# Reading a minibinder interface with haloacid dehalogenase

The target is haloacid dehalogenase from Burkholderiales.

Target sequence: MDDLLTDYRPRLQRFLRASDFARSGAVITDLDGTAVHEVEGRVLLSRSVELGLQQVHAAGREVLINTLRFPLSIMRVFGADWRRASGSDMTVVSLKGSLVGRIVASQGGELAFEEVHAFTLTTQEVDEVLQGVRGLVEQGAQDLLVFFYPRRWQEGELIWTPDAQRIAPVQAKYRSASRVLSGGLPALEAALHAQPQCMVFLLIDAPQDRLMAYQHTAQTRFVTRQGVDKRSGALALAAHLRVSLADSIGAGDAETDTFLDEVGFAAIVGNQDVGFKGRVDTVRLPDAPAFGELLLSVAEAVR

Starting binder: SIGGSLAIFIAIALMKYGLKNMKSPKAQKLKKKLDKMDKFDNPEELIKEFGKDFIKEIKKLQKEVKELQKDPSADEQ

Here is the predicted structure of the unmutated complex.
């Protein structure tokens, strides 16, 4: 609350003057809880943040997305609007750092993902997931959902349930998932070993009326290869693009936004108690409109 | 290595699930400790927040949960 009364503009101006943002920096931002929010069962990109990011890009700075979302989900939430507004590809760290690349347009206008790096679970890590799922099911966790995300981005999001009768209601709730399956642990084992997996997401006791379940329930876990997270993904993308994260502005809202410790200037959006700090400065913004206003100030300053 | 982040998550998830329906003050205290540890995705984050002895704390919590599960009458207190 007290941080809402602090004017961030002098601190932002100081960072922009002291850093190499205008030459080698970027804006790197989370989506959910930062730029994107759920309103009455719909996932909406904040218009003010969209405009702010567009203006930063028009001013000549890279705009990078760092999200838990898989490429098809990014395309639905933001990618088409970004392409229309900017005429540019969207550069992303997706799946909690595990799948880094670009959302591009084909000649037909259909969006696609162009992979730069993939950091997939090892066979041992897949086996550990299977062992853990077995333990949960044996303790009676019939409400467990296992989301998994193959390296082949076209596969999208797949969901396994231990109870075949839950396939239909789970599919109805998670309409964007490509497939919901059951068949017990043998089916999950076959599916996880059929191809490399970028991420597994374990969900128990999900609220019935919420799509962004990880923000509304206490019993979730995102599983990536050891050492892979939003920080490592941001470092990999920045190296590929020759962007200096230390001269960059980052925004996020949650404990998974580990890249905020690597950026020069960090904006924490909303009320979550997160301890990340930018290398130069950190501010707290009350909501997405305030983040949009900050982005407009950045664009104005670098023109 | 201090153990894989996946092994830590599975241990926390199993403990939380085992305590799910227990109501005693002891079970509630254990749930609170587990919730704090569950906020972090990897061993490096846990070391940063809780220090390098967090593996010992996880093993201690595993033992306490197992003991509470063996004696359901203690949960009724």

All structures and binding outcomes here are computed predictions, with no affinity measurements behind them.

## Helix 2 and the following loop

Q: The first trial applies D38E and K39D to the starting binder, our initial reference. In helix 2, Asp38 forms a salt bridge and backbone hydrogen bond with target Arg221, while Lys39 grazes target Glu255. What happens?

A: The ranking is essentially unchanged, so the reference stays. Glu38 keeps the salt bridge without the backbone bond, and the binder shifts. Preserving that negative charge may cushion the change.

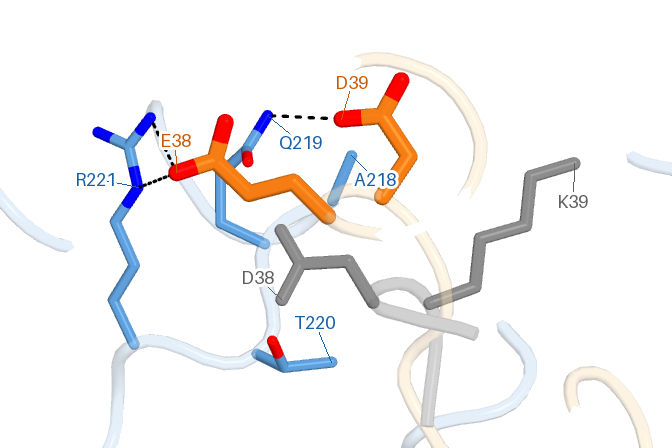
D38E and K39D near target Ala218 and Arg221, with old side chains gray, new ones orange and target residues blue. Dashes in these pictures mark polar contacts in a single prediction; the text counts only contacts that most of the models share.

Q: Binder Leu6, in helix 1, rests against target Glu125, Glu128, Val129 and Val223; binder loop residue Phe40 brushes target Arg221. How do L6V and F40H fare?

A: They come out far ahead in the prediction and enter the reference. Val6 retains target Glu125 and Val223, while binder His40, Ser5 and Ala7 gain backbone hydrogen bonds to target Arg221, Gln226 and Glu128, respectively. Valine may let the helix settle closer, although either substitution could drive the gain.

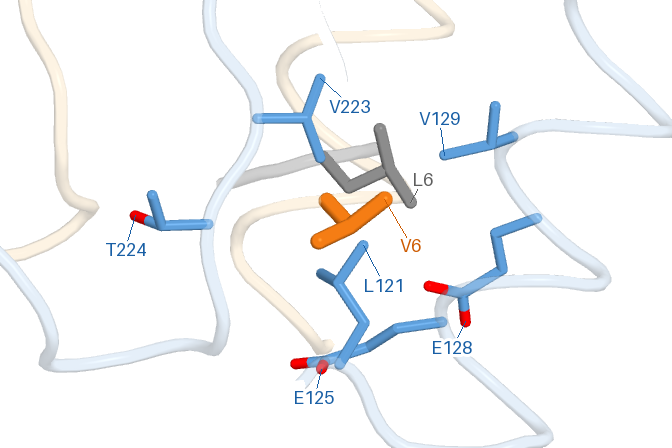
L6V beside target Glu125, Glu128, Val129 and Val223.

## Helix 1 and the neighboring acidic residues

Q: In binder helix 1, Ala7 touches target Glu128, Phe9 lies against target Arg221, and Leu14 covers target Gly132, Gly135 and Leu136. What follows from A7G, F9Y and L14F?

A: A large predicted loss follows. Tyr9 adds hydrogen bonds and Phe14 reaches target Gln139, but binder Ala13 loses its backbone bond to target Gln219, and binder Asp41 its salt bridge to target Arg221. The added bulk may displace these neighbors.

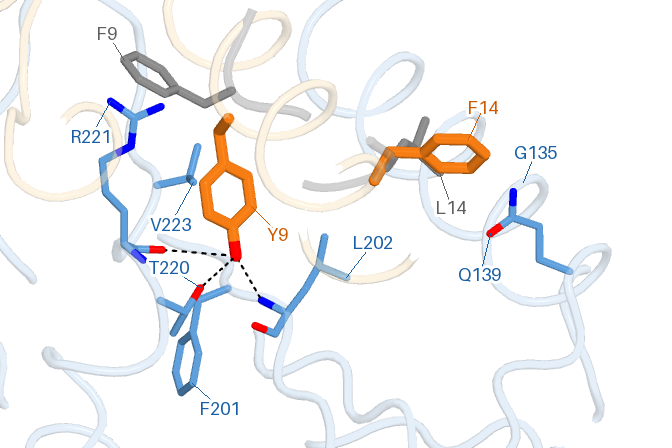
L14F and F9Y among target Gly135, Gln139, Leu202 and Arg221.

Q: Binder Gly3 has no stable partner, Ala7 touches and backbone-bonds to target Glu128, and Ile10 meets target Val129. What do G3S, A7L and I10R do?

A: The variant ranks far worse, and cannot be placed reliably on the target. No contacts are available to explain this, though crowding by leucine or burial of arginine's charge is plausible.

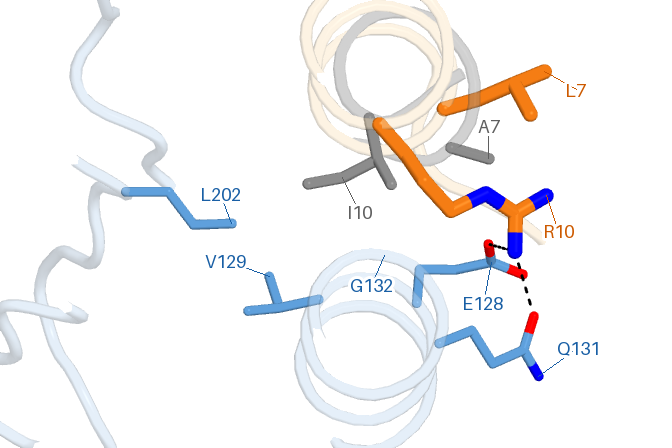
I10R and A7L near target Glu128, Val129 and Leu202.

Q: Binder Tyr17 nestles among target Leu136, Gln139, Ala141 and Ile204, hydrogen-bonding to the Ala141 backbone. Binder His40 has a backbone bond to target Arg221. How do Y17R and H40S compare?

A: Predicted binding is much weaker, with no dependable docking arrangement. Arginine may be a poor replacement for a ring in this partly hydrophobic site, but H40S could also contribute.

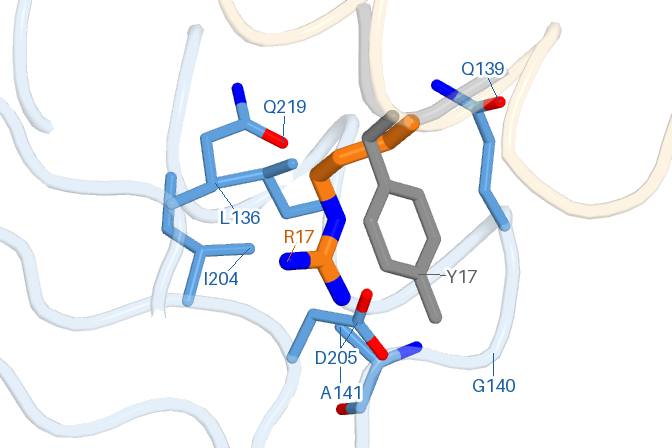
Y17R, overlaid on the earlier design's pose, near target Leu136, Ala141 and Ile204.

Q: D38E and D41E lengthen two binder acids. Both form salt bridges with target Arg221, and Asp41, in the loop, also pairs with target Lys96. What is the effect?

A: The modelled interface deteriorates. Glu41 keeps target Lys96 and meets target Thr256, but neither acid bridges to Arg221. Aspartate's shorter reach probably positions the charges better here.

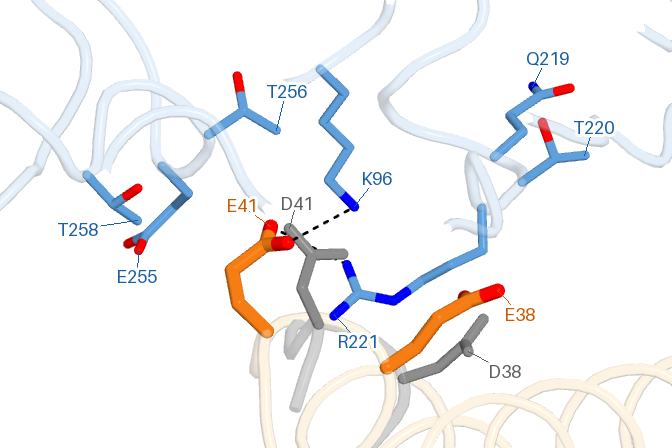
D41E and D38E near target Lys96, Arg221 and Thr256.

## Where helix 1 faces the target helix

Q: Binder Val6 touches target Glu125 and Val223, and binder Leu14 covers target Gly132, Gly135 and Leu136. Where do V6I and L14M rank?

A: They fall far behind in the prediction. Ile6 adds target Glu128 and Val129, and Met14 reaches target Gln139, but binder Ser5 loses target Gln226. Ile6 has the same partners as the original leucine, suggesting that extra bulk props this end of the helix away.

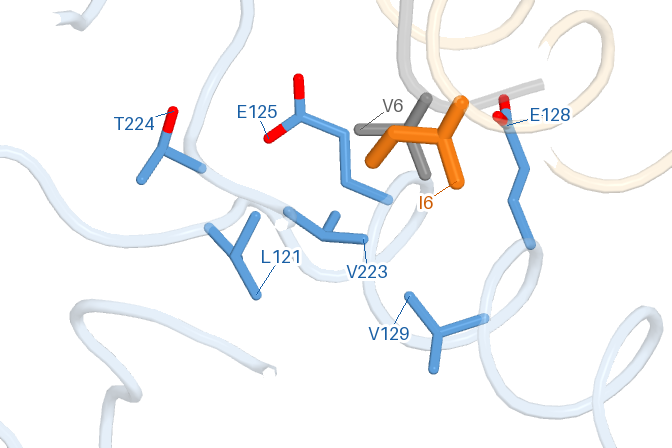
V6I beside target Glu125, Glu128, Val129 and Val223.

Q: F9L replaces the binder ring against target Arg221, and L14G removes the side chain over target Gly132, Gly135 and Leu136. What results?

A: The predicted loss is large. Leu9 makes a backbone bond to target Arg221, while Gly14 hardly reaches the target. Glycine offers little packing and tends to destabilize helices, and the missing ring may add to the cost.

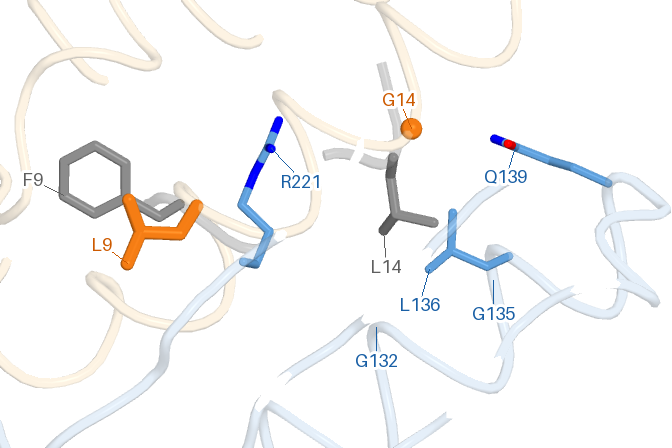
L14G and F9L near target Gly135, Leu136 and Arg221.

Q: Binder Ala7 meets target Glu128, Leu14 lies along the target helix at Gly135, and binder Lys20 pairs with target Asp205. How do A7S, L14F and K20Q fare?

A: They rank far worse, leaving the binder's placement uncertain. A bulky ring or the loss of lysine's charge might be responsible, but no reliable contacts settle the matter.

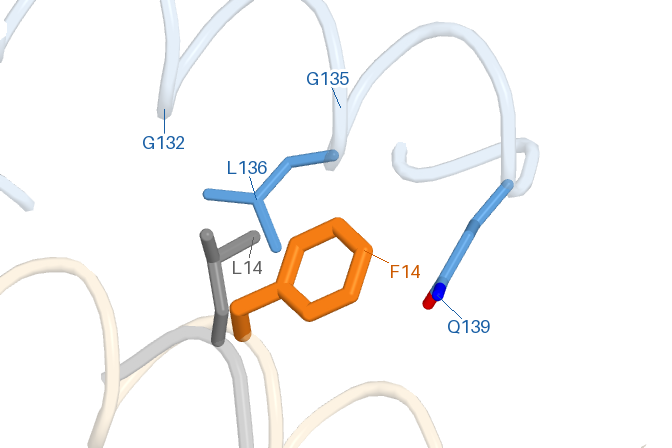
L14F beside target Gly132, Gly135, Leu136 and Gln139.

Q: Binder Ile10 touches target Val129, and Leu14 covers target Gly132, Gly135 and Leu136; Ile47, in binder helix 3, has no lasting target contact. What about I10M, L14V and I47E?

A: The modelled interface improves, and all three join the reference. Met10 extends to target Gly132 and Leu202 while keeping Val129. Val14 retains leucine's partners and adds a backbone bond to target Gln139. Flexible methionine may fill space while compact valine fits against the target's glycines, though no substitution is tested alone.

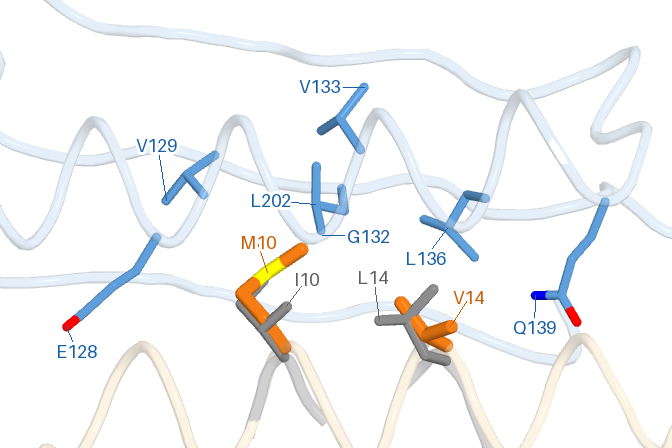
I10M and L14V among target Val129, Gly132, Leu136 and Leu202.

## The ends and flank of helix 1

Q: Binder Ser5 touches and backbone-bonds to target Gln226, while binder Gly18 skims target Gln139. What do S5A and G18A change?

A: The prediction stays about level, and neither is kept. Ala5 preserves serine's contacts, suggesting the hydroxyl is dispensable. Ala18 gains a backbone bond to target Gln139, while binder Val14 and Gln69 lose their hydrogen bonds to it.

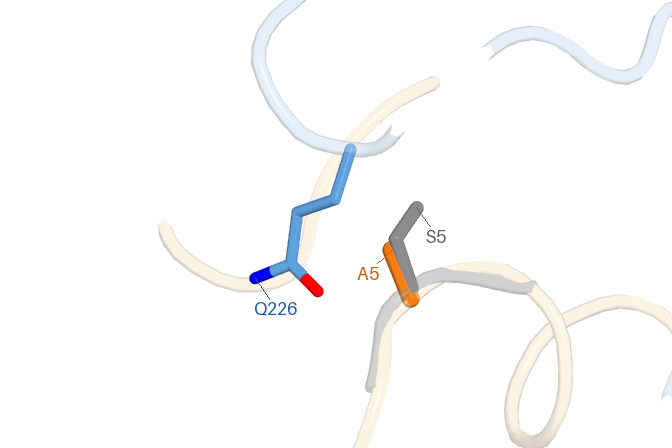
S5A beside target Gln226.

Q: Binder Ser5 meets target Gln226; Val6 touches target Glu125, Glu128 and Val223; Val14 covers target Gly132, Gly135 and Leu136. How do S5K, V6I and V14Y compare?

A: Predicted binding is far weaker. Lys5 bonds to target Thr224 and Tyr14 to target Gly132, but the binder shifts, and its Ala7 and Ala13 lose their backbone bonds. The larger side chains probably prevent close seating.

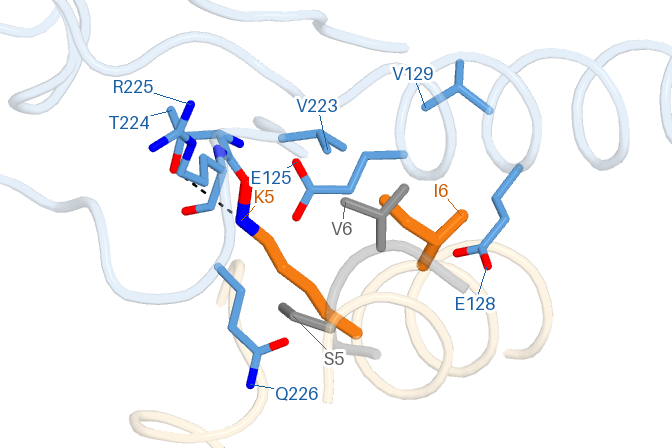
V6I and S5K near target Glu128, Val223, Thr224 and Gln226.

Q: Binder Gly18 lightly contacts target Gln139, while binder Lys52 (loop) and Lys59 (helix 4) lack stable target partners. What follows from G18A, K52P and K59E?

A: The result is roughly a tie, so the reference stands. Ala18 remains marginal, and binder Val14 loses its backbone bond to target Gln139. The substituted positions probably contribute little to the interface.

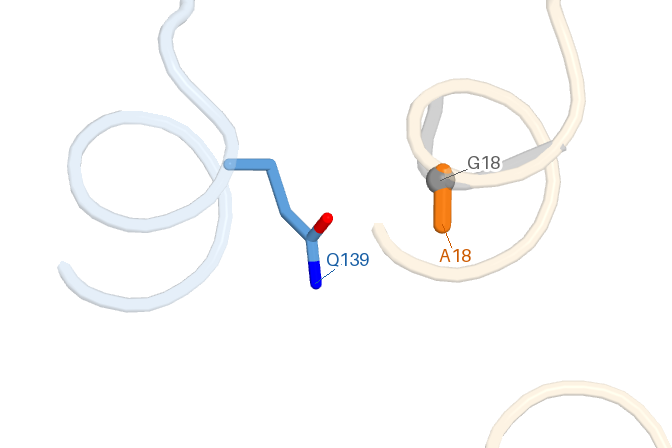
G18A beside target Gln139.

Q: Binder Phe9 leans on target Arg221, and binder Ala13 backbone-bonds to target Gln219. Where do F9L and A13L land?

A: The pair comes out behind in the prediction. Leu9 still meets Arg221 and Leu13 reaches target Leu202, Ile204 and Arg221, but binder Tyr17 and Lys20 lose their packing against target Asp205. Bulk at position 13 may lift the helix, or the lost ring may matter.

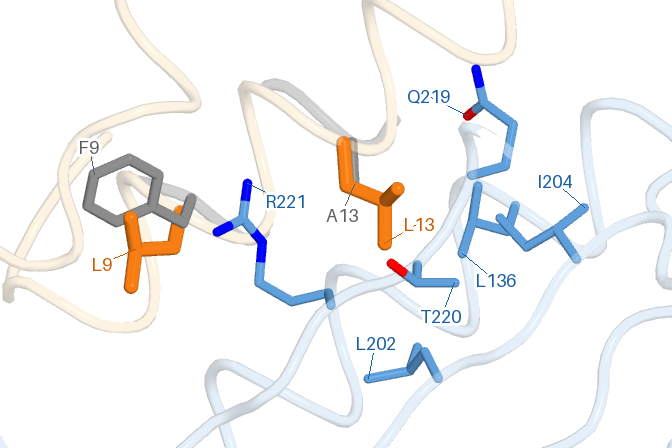
A13L and F9L among target Leu202, Ile204, Gln219 and Arg221.

Q: Binder Ser5 backbone-bonds to target Gln226. Target Gln139 is grazed by binder Gly18 and hydrogen-bonded by Gln69 of binder helix 4. What do S5Y, G18L and Q69S do?

A: This trial ranks worse. Tyr5 touches Gln226 without the bond, Leu18 presses against Gln139, and Ser69 has no steady partner. The new packing apparently fails to repay the lost hydrogen bonds.

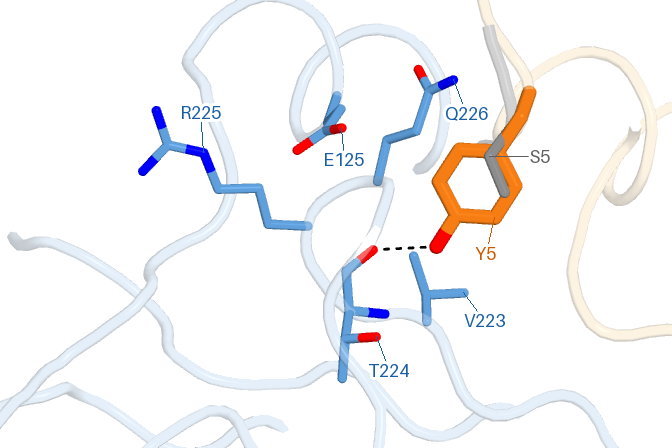
S5Y near target Glu125, Val223 and Gln226.

Q: Binder Phe9 rests on target Arg221, while Gln28, in binder helix 2, makes no consistent target contact. How do F9L and Q28K fare?

A: Predicted binding is weaker. Leu9 scarcely reaches Arg221, and binder Asp38 and His40 lose their backbone bonds to it. Since Lys28 stays off the interface, the missing ring is the likelier cause.

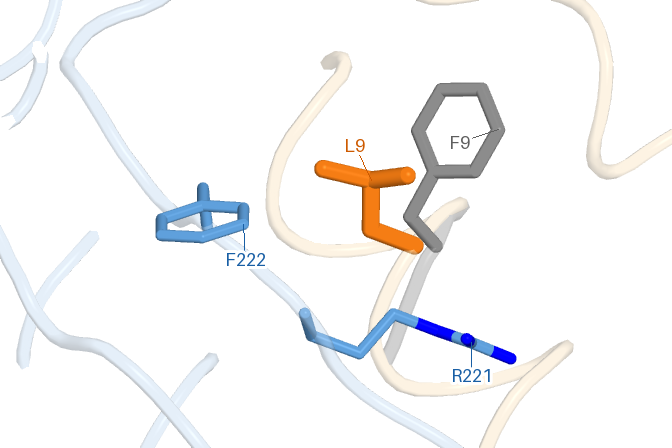
F9L beside target Arg221 and Phe222.

## The interface as a whole

The best design carries L6V, I10M, L14V, F40H and I47E, and ranks far better than the start, with a confidently predicted interface.

Final binder: SIGGSVAIFMAIAVMKYGLKNMKSPKAQKLKKKLDKMDKHDNPEELEKEFGKDFIKEIKKLQKEVKELQKDPSADEQ

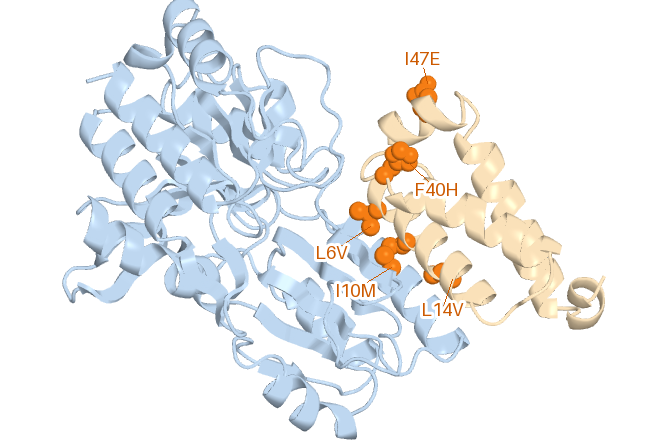
The final complex, with the target pale blue, the binder pale orange and side chains that differ from the start as orange spheres.

The predictions favor a closely seated binder helix 1, although preferences at single positions are inferred from combined substitutions. They point to compact valines at 6 and 14, alanines at 7 and 13, and flexible, hydrophobic methionine at 10. Aromatic rings suit position 9, against target Arg221, and position 17, where tyrosine also hydrogen-bonds to the backbone of target Gly140 and Ala141.

Around this core, the favored design pairs binder Lys20 with target Asp205, and binder Asp41 with target Lys96. Binder Asp38, His40 and Asp41 all engage target Arg221, while binder Ser5 and Gln69 hydrogen-bond to target Gln226 and Gln139, respectively.

The predictions discourage extra bulk at binder positions 5, 6, 7 and 13, leucine or tyrosine at 9, arginine at 10 or 17, and lengthening both aspartates. At 14, they disfavor glycine, methionine and aromatic rings. Added contacts seem to help little when they cost the existing backbone hydrogen bonds and salt bridges.